The site on this target, an AraC effector-binding domain-containing protein from Erysipelotrichales, mixes aromatic rings and other greasy side chains with acidic groups. A binder has to cover the nonpolar surface while leaving those charges with partners or access to water.

Target sequence: MREHSFAQGEEYVENTYAIDTATVAGQLIASIRFTGRYRDLDTHIPLLYKAVKGNASGKHFNLYHDEECKEAADIELCIPVKKEIHHPSLTCRYLEKLHALHTTHHGGYDTLWIAYKALFAYANDQGIRILTPSREDYVKGPGMLFRGNPDAYVTEIYLPFAREEHRR

The starting design is a 75-residue minibinder that meets the site mainly through two helices: MADFGFDEDDIEDLEFMIKLLRRQIQRLERDDDLNPKYKKRLLARLKANLGQARAILRFFENNDDDDDRRRRRRR

Folding the sequences together gives this model.
């Protein structure tokens, strides 16, 4: 039996996804934030990796500051760092603790949308409003730090949220 | 060779994933049965995932001389 997914998924798997709430500890990061097309990432990703080099203390992750697809998307490329960096092309900042809906995706990016579908369905069922930025952590993926086929990719997805109401 | 991330198998796998991503975007754009709010958000994520995958592929292609052996893959 393949893993099942239902509208509620906290202790079970919706189409192979266990959905929970998670806290990501605050961390010092180096980042490049730009407004542009998604294809423009090819200029910024190499710059970020070259600038941080051995100072990286974790895997790169992205913050997507828009809820929906835009021609001029607001994207922040982030890497945790061991110590503060002063580089003209980077921002070095403390990223605060995040409380988010979370799931883990195993597989290539071609199926990542299924994880998002599960998260959005769960949020809708629970009366949770998804906020920005959404966060993707590329624990194992086709990046500068990982090799392997797409079946071995691991992506953590974090969606900050608010409960919809007062007066419930 | 691998200190910049990708070898020949990674490039081939990445290109195949990009192809599948494009196909999924097209399918989703034509899906009129999906909740419109979810559809817009899923498209945003798929297009971002495609953009990142292409950026990583391009980063490898800009890595000097290793580019030429990747260029002769099954395209």
């Amino acid at each position: 039996m393949r893993e099942h997914s239902f509208a509620q998924g906290e202790e079970y798997v919706e189409n192979t996804y266990a959905i929970d709430t998670a806290t990501v500890a605050g961390q010092l990061i180096a980042s490049i934030r730009f407004t542009g097309r998604y294809r423009d990432l090819d200029t910024h990703i190499p710059l970020l990796y070259k600038a941080v080099k051995g100072n990286a203390s974790g895997k790169h992750f992205n913050l997507y500051h828009d809820e929906e697809c835009k021609e001029a998307a607001d994207i922040e490329l982030c890497i945790p760092v061991k110590k503060e960096i002063h580089h003209p092309s980077l921002t070095c900042r403390y990223l605060e603790k995040l409380h988010a809906l979370h799931t883990t995706h195993h597989g290539g990016y071609d199926t990542l949308w299924i994880a998002y579908k599960a998260l959005f369905a769960y949020a809708n069922d629970q009366g949770i409003r998804i906020l920005t930025p959404s966060r993707e952590d590329y624990v194992k993926g086709p990046g500068m730090l990982f090799r392997g086929n797409p079946d071995a990719y691991v992506t953590e997805i974090y969606l900050p949220f608010a409960r919809e109401e007062h007066r419930r | 060779m691998a200190d910049f991330g990708f070898d020949e198998d990674d490039i081939e796998d990445l290109e195949f994933m990009i192809k599948l991503l494009r196909r999924q975007i097209q399918r989703l754009e034509r899906d009129d049965d999906l909740n419109p709010k979810y559809k817009k958000r899923l498209l945003a994520r798929l297009k971002a995932n495609l953009g990142q995958a292409r950026a990583i592929l391009r980063f490898f292609e800009n890595n000097d001389d290793d580019d030429d052996r990747r260029r002769r893959r099954r395209r």

All structures and binding effects here are computed, and only experiments could confirm them. Substitutions always refer to the binder, and each mutant is built on and compared with the current lead, initially the starting design.

## Mutant 1

With R41T and N49M, predicted affinity falls sharply. In the current lead's second helix, R41 forms a salt bridge with target E67 and rests on target F120, while N49 hydrogen-bonds to target E136. The mutant has no reliable pose. Both substitutions remove a polar partner for an acid, so either could be responsible.

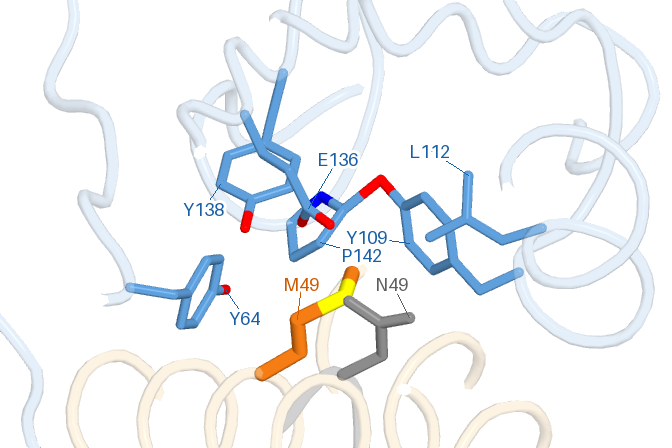
N49M near target L112 and E136, with the old side chain gray, the new one orange and target residues blue. Dashes in these pictures mark polar contacts in a single prediction; the text goes by what most predictions agree on, which may be fewer bonds.

## Mutant 2

A48K and G51A leave predicted binding greatly reduced. Binder A48 sits against target Y38 and Y64, and binder G51 grazes target Y38 and L41. Added bulk may crowd this part of the second helix, though no dependable pose emerges to show it.

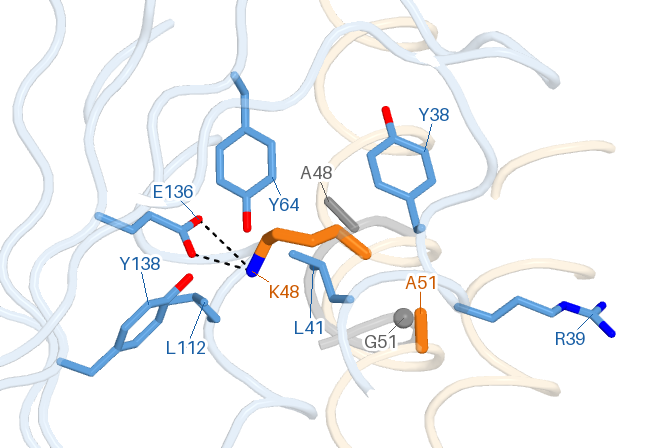
A48K and G51A beside target Y38, L41 and Y64.

## Mutant 3

After D13N and L14F in the first helix, predicted binding is essentially unchanged. The asparagine keeps the contact with target P150. The phenylalanine still touches target P142 and also reaches target Y153, without evident benefit.

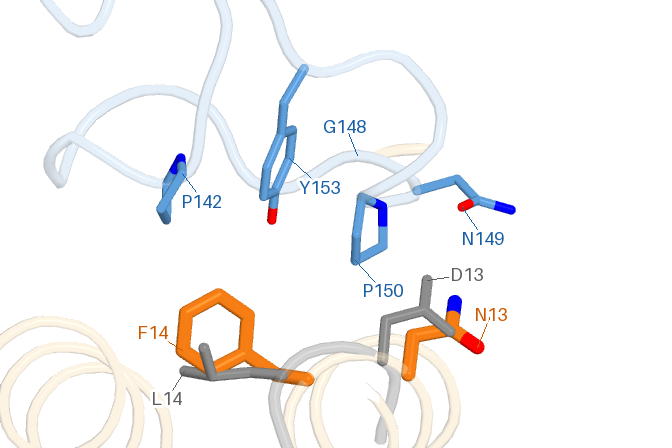
D13N and L14F near target P142, P150 and Y153.

## Mutant 4

A2F with N49E leaves predicted affinity about level. Binder position 2, in a loop, makes no lasting contact either way. Binder E49 gives up target L112 and E136 and only brushes target Y109 and D110, in a different pose. Repulsion from target E136 could explain the move, so the tie says little about glutamate's fit in the original arrangement.

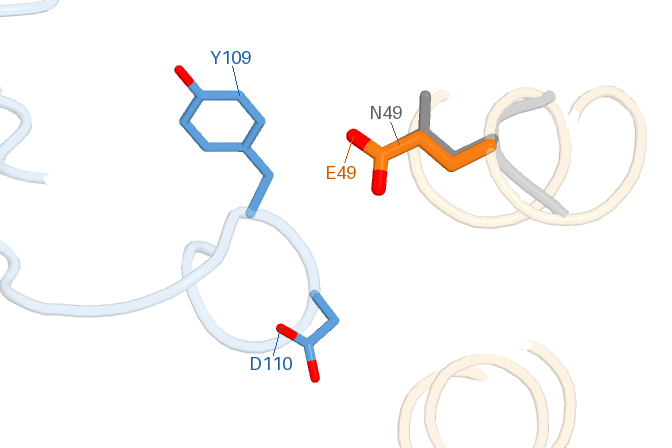
N49E near target Y109 and D110, with the old binder laid onto the new pose.

## Mutant 5

The modelled interface deteriorates with R45K and R58V. Binder R45 lies against target Y64 and Y116, and binder R58 pairs with target D42. Valine cannot make that salt bridge, but with two changes and an uncertain pose, the cause is unresolved.

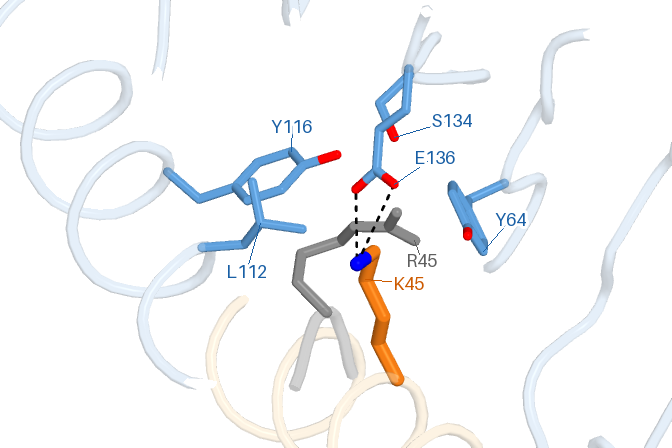
R45K near target Y64, Y116 and E136.

## Mutant 6

Q24K and L46Y send predicted affinity far lower. Binder L46 leans on target W113, while binder Q24, on the first helix, skims target W113 and D110. The mutant cannot be placed reliably. Tyrosine may be too large here, although lysine could also contribute.

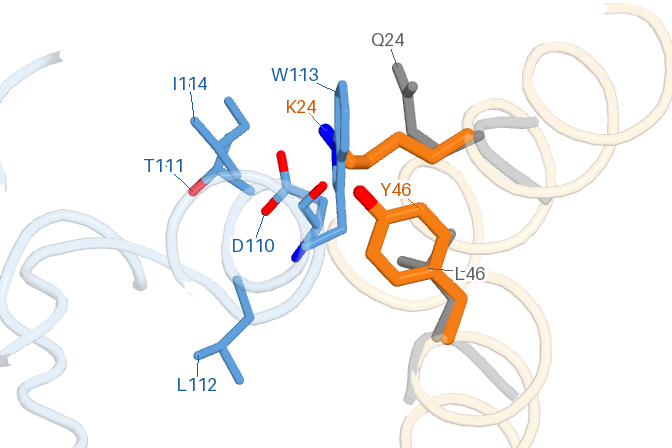
L46Y and Q24K around target D110 and W113, with the mutant laid onto the earlier design's pose.

## Mutant 7

With R45K alone, predicted binding is reduced. The pose is again uncertain, showing that this substitution is enough to unsettle the current lead. Lysine keeps the charge, so in this setting arginine's flat guanidinium group may fit better against target Y64 and Y116.

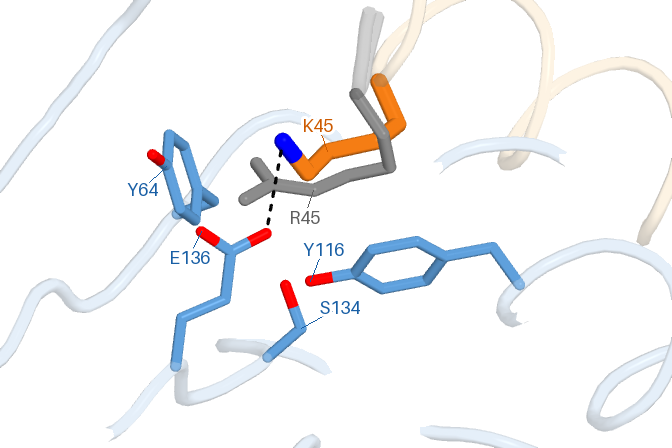
R45K beside target Y64 and Y116.

## Mutant 8

Combining Q24L and A44E makes the modelled interface deteriorate badly. Binder Q24 has only a light hold on the target, whereas A44 nestles against the loop carrying target E68 and C69. A larger, negative side chain there plausibly brings crowding and repulsion, but there is no trustworthy pose to check.

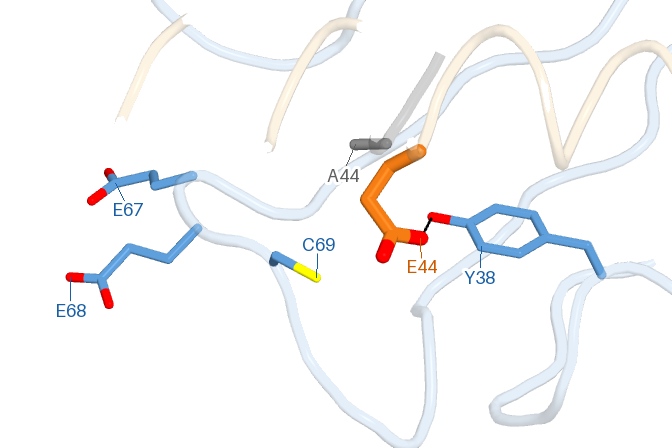
A44E beside target E67, E68 and C69.

## Mutant 9

Predicted affinity is lower with M17V and K47F. Binder M17 stretches across target G108, Y109, D110 and Y153, and binder K47 touches target C69. Short, branched valine probably cannot cover methionine's patch, though the unsettled pose leaves phenylalanine under suspicion too.

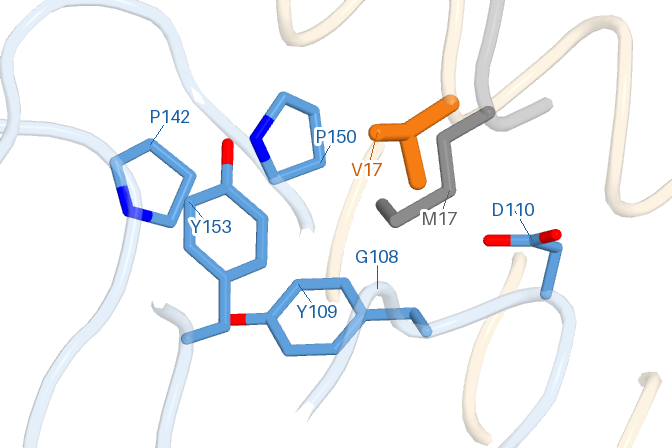
M17V near target G108, Y109, D110 and Y153.

## Mutant 10

F6Y and L21I make little difference to predicted binding. In the binder's opening loop, position 6 trades packing on target P142 for a hydrogen bond to the backbone of target G143. Isoleucine preserves leucine's contacts with target Y109 and D110. The starting design remains the current lead.

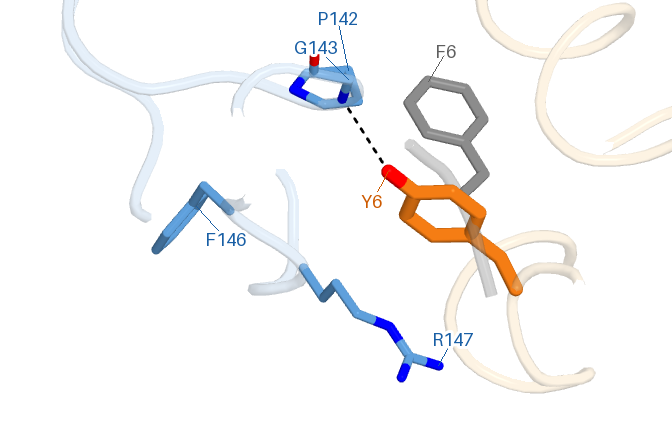
F6Y near target P142 and G143.

## Mutant 11

With Q52H, predicted affinity rises. Glutamine, on the second helix, hydrogen-bonds to target N62 and Y138. Histidine lacks those bonds in this model but packs against both target Y109 and Y138, suggesting that a compact ring suits these aromatic neighbours. The gain comes even though binder R41 loses its salt bridge to target E67. This mutant becomes the current lead.

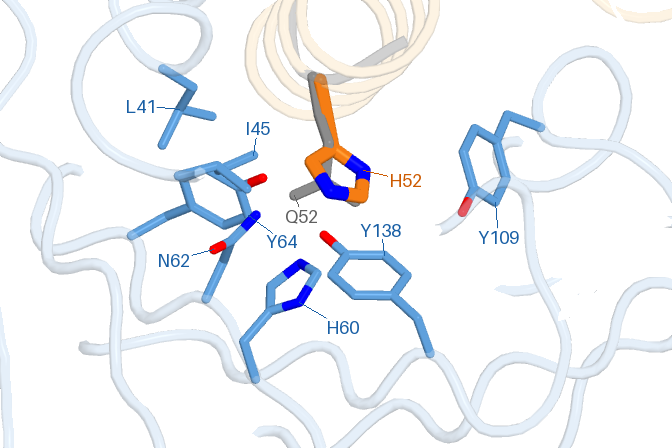
Q52H among target N62, Y109 and Y138.

## Mutant 12

Y38F and R41E lower predicted affinity. Both binder positions stay on target F120, but position 41 loses target I130. Reversing its charge near acidic target E67 is a plausible cost, although the loss of binder Y38's hydroxyl is not tested separately.

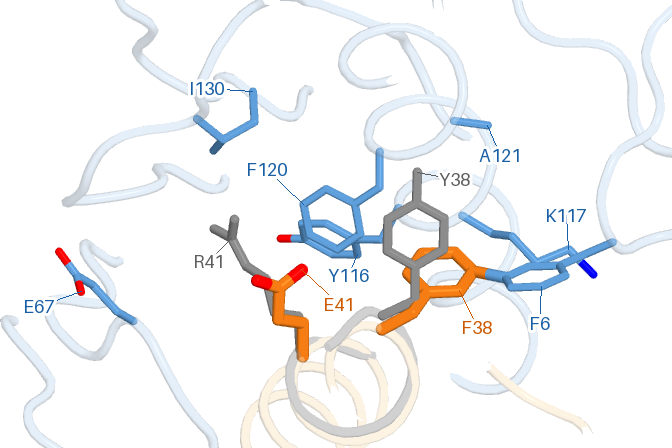
Y38F and R41E near target E67, F120 and I130.

## Mutant 13

With F6L and R45Q, the modelled interface improves markedly. Binder F6 has no persistent contact in the current lead, and leucine only grazes target F146. Binder Q45 keeps arginine's packing on target Y64 and Y116 and adds a hydrogen bond to target E136. Binder R41 also gains hydrogen bonds to target S134 and the backbone of target L131.

This polar network is the likelier source of the gain, but neither substitution is isolated. Both carry forward into the current lead.

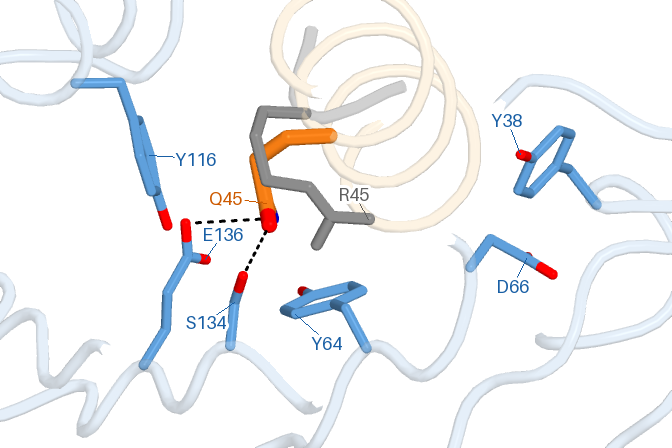
R45Q among target Y64, Y116, S134 and E136.

## Mutant 14

N49M on its own causes a steep fall in predicted affinity. Asparagine touches target L112 while hydrogen-bonding to target E136, and methionine yields no convincing pose. A longer, nonpolar side chain apparently cannot fill that double role, which may also help explain mutant 1.

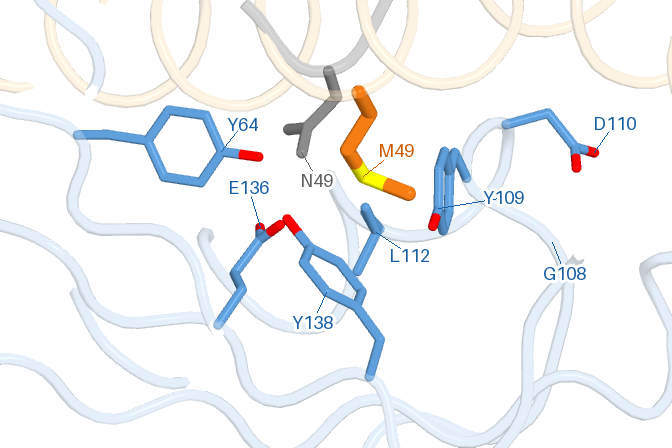
N49M near target L112 and E136, with the mutant laid onto the earlier design's pose.

## Mutant 15

D3S and A55G leave predicted binding much as it was. Binder position 3 has no stable contact before or after. Removing the methyl at binder position 55 loosens its contact with target L41 and D42, and the pose shifts. Binder L14 gains target P142 while binder I56 loses it, among other trades that seem to cancel.

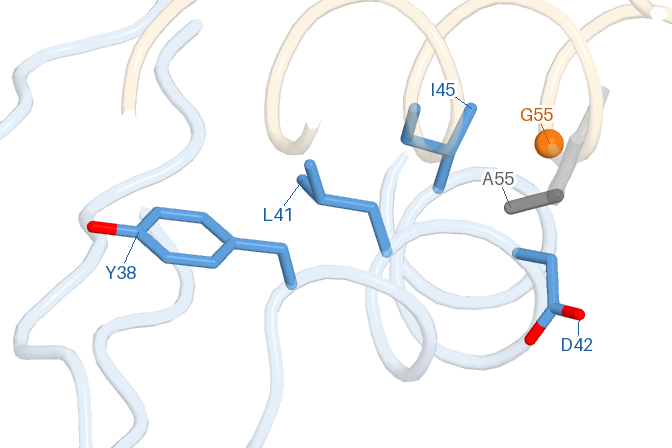
A55G near target L41, D42 and I45.

## Mutant 16

Predicted binding is strongly reduced by D33S with L42F. Binder loop position 33 stays clear of the target. On the second helix, F42 retains leucine's contacts with target W113, Y116 and K117 and adds target F120. Yet binder Q24 loses target W113, and binder R41 loses its bond to target L131. The larger ring may disturb its neighbours' fit, despite new polar contacts elsewhere.

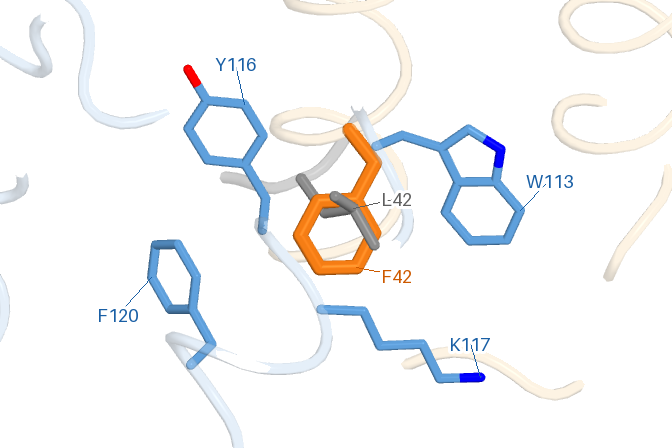
L42F against target W113, Y116, K117 and F120.

## Mutant 17

When D3S accompanies L42F, predicted affinity falls. Binder S3 makes no steady contact, F42 again reaches target F120, and binder Q24 and R41 suffer the same losses. The repeat points to phenylalanine, though the contacts do not clearly explain why this drop is smaller.

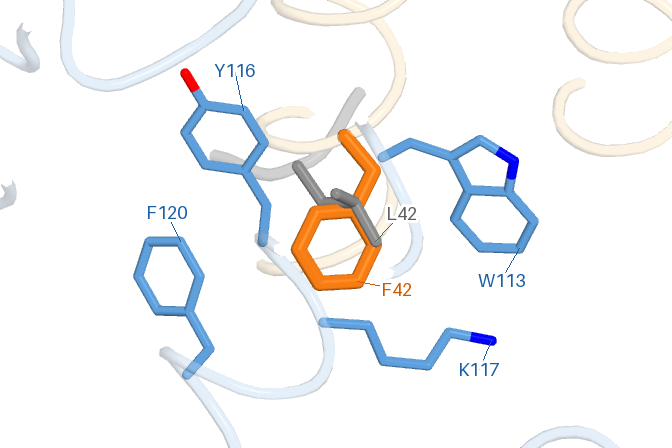
L42F beside target W113, Y116, K117 and F120.

## Mutant 18

With Q45K and A55G, predicted affinity is higher. Binder K45 stays on target Y116, gives up target Y64 and E136, and hydrogen-bonds to target S134. Binder G55 only skims the target helix around L41 and D42. The pose shifts, bringing binder L14 onto target Y109 and P142, and binder K37 onto target E68.

Lysine at position 45 reduced predicted binding in the starting design, and A55G was part of the neutral mutant 15. The benefit may therefore depend on their combination or on the substitutions already kept. Both carry forward.

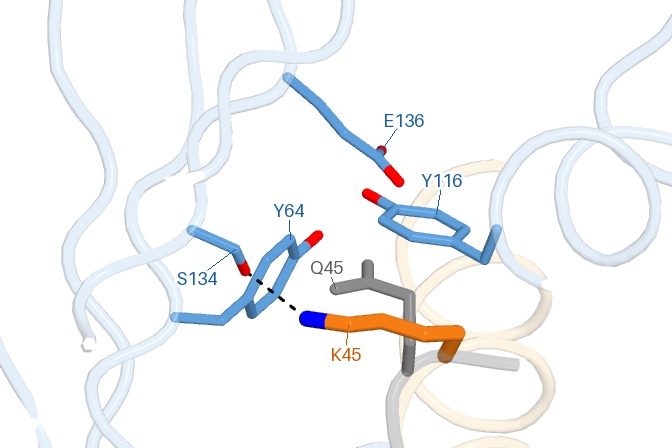
Q45K near target Y64, Y116, S134 and E136.

## What the predictions favor

Mutant 18 is the best design overall, with a confidently modelled interface and far higher predicted affinity than the start. Relative to that start, it carries F6L, R45K, Q52H and A55G.

Final sequence: MADFGLDEDDIEDLEFMIKLLRRQIQRLERDDDLNPKYKKRLLAKLKANLGHARGILRFFENNDDDDDRRRRRRR

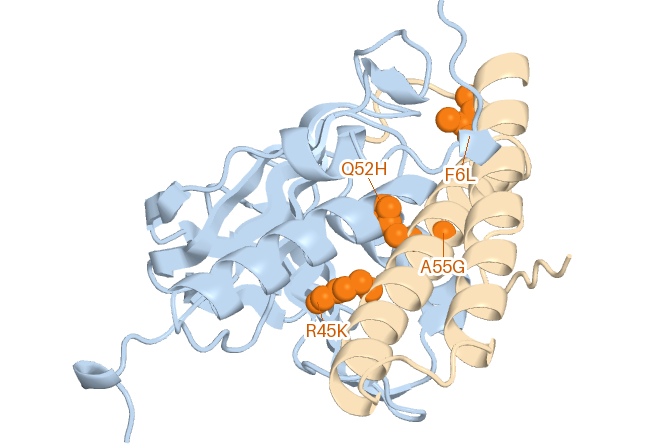
The final complex, with the target pale blue, the binder pale orange and side chains that differ from the start as orange spheres.

The binder's second helix carries most of the interface. The clearest preferences, each from a single substitution, are asparagine over methionine at binder position 49, facing target E136, and histidine over glutamine at 52, against target Y109 and Y138. Binder position 45 depends on context: glutamine and lysine each appear in a predicted gain while hydrogen-bonding to target E136 or S134, but lysine alone sets the starting design back.

Paired substitutions give more tentative guidance. The predictions favor small binder residues at 44, 48 and 51, and leucine over aromatic rings at 42 and 46, near target K117 and W113. They also favor keeping binder R41 by target E67 and F120, and binder M17 across target Y109 and Y153, while binder position 55 tolerates alanine or glycine. The changes to avoid are extra bulk in these snug places, acids at binder positions 41 and 44 beside the target's acidic loop, and a greasy replacement for binder N49.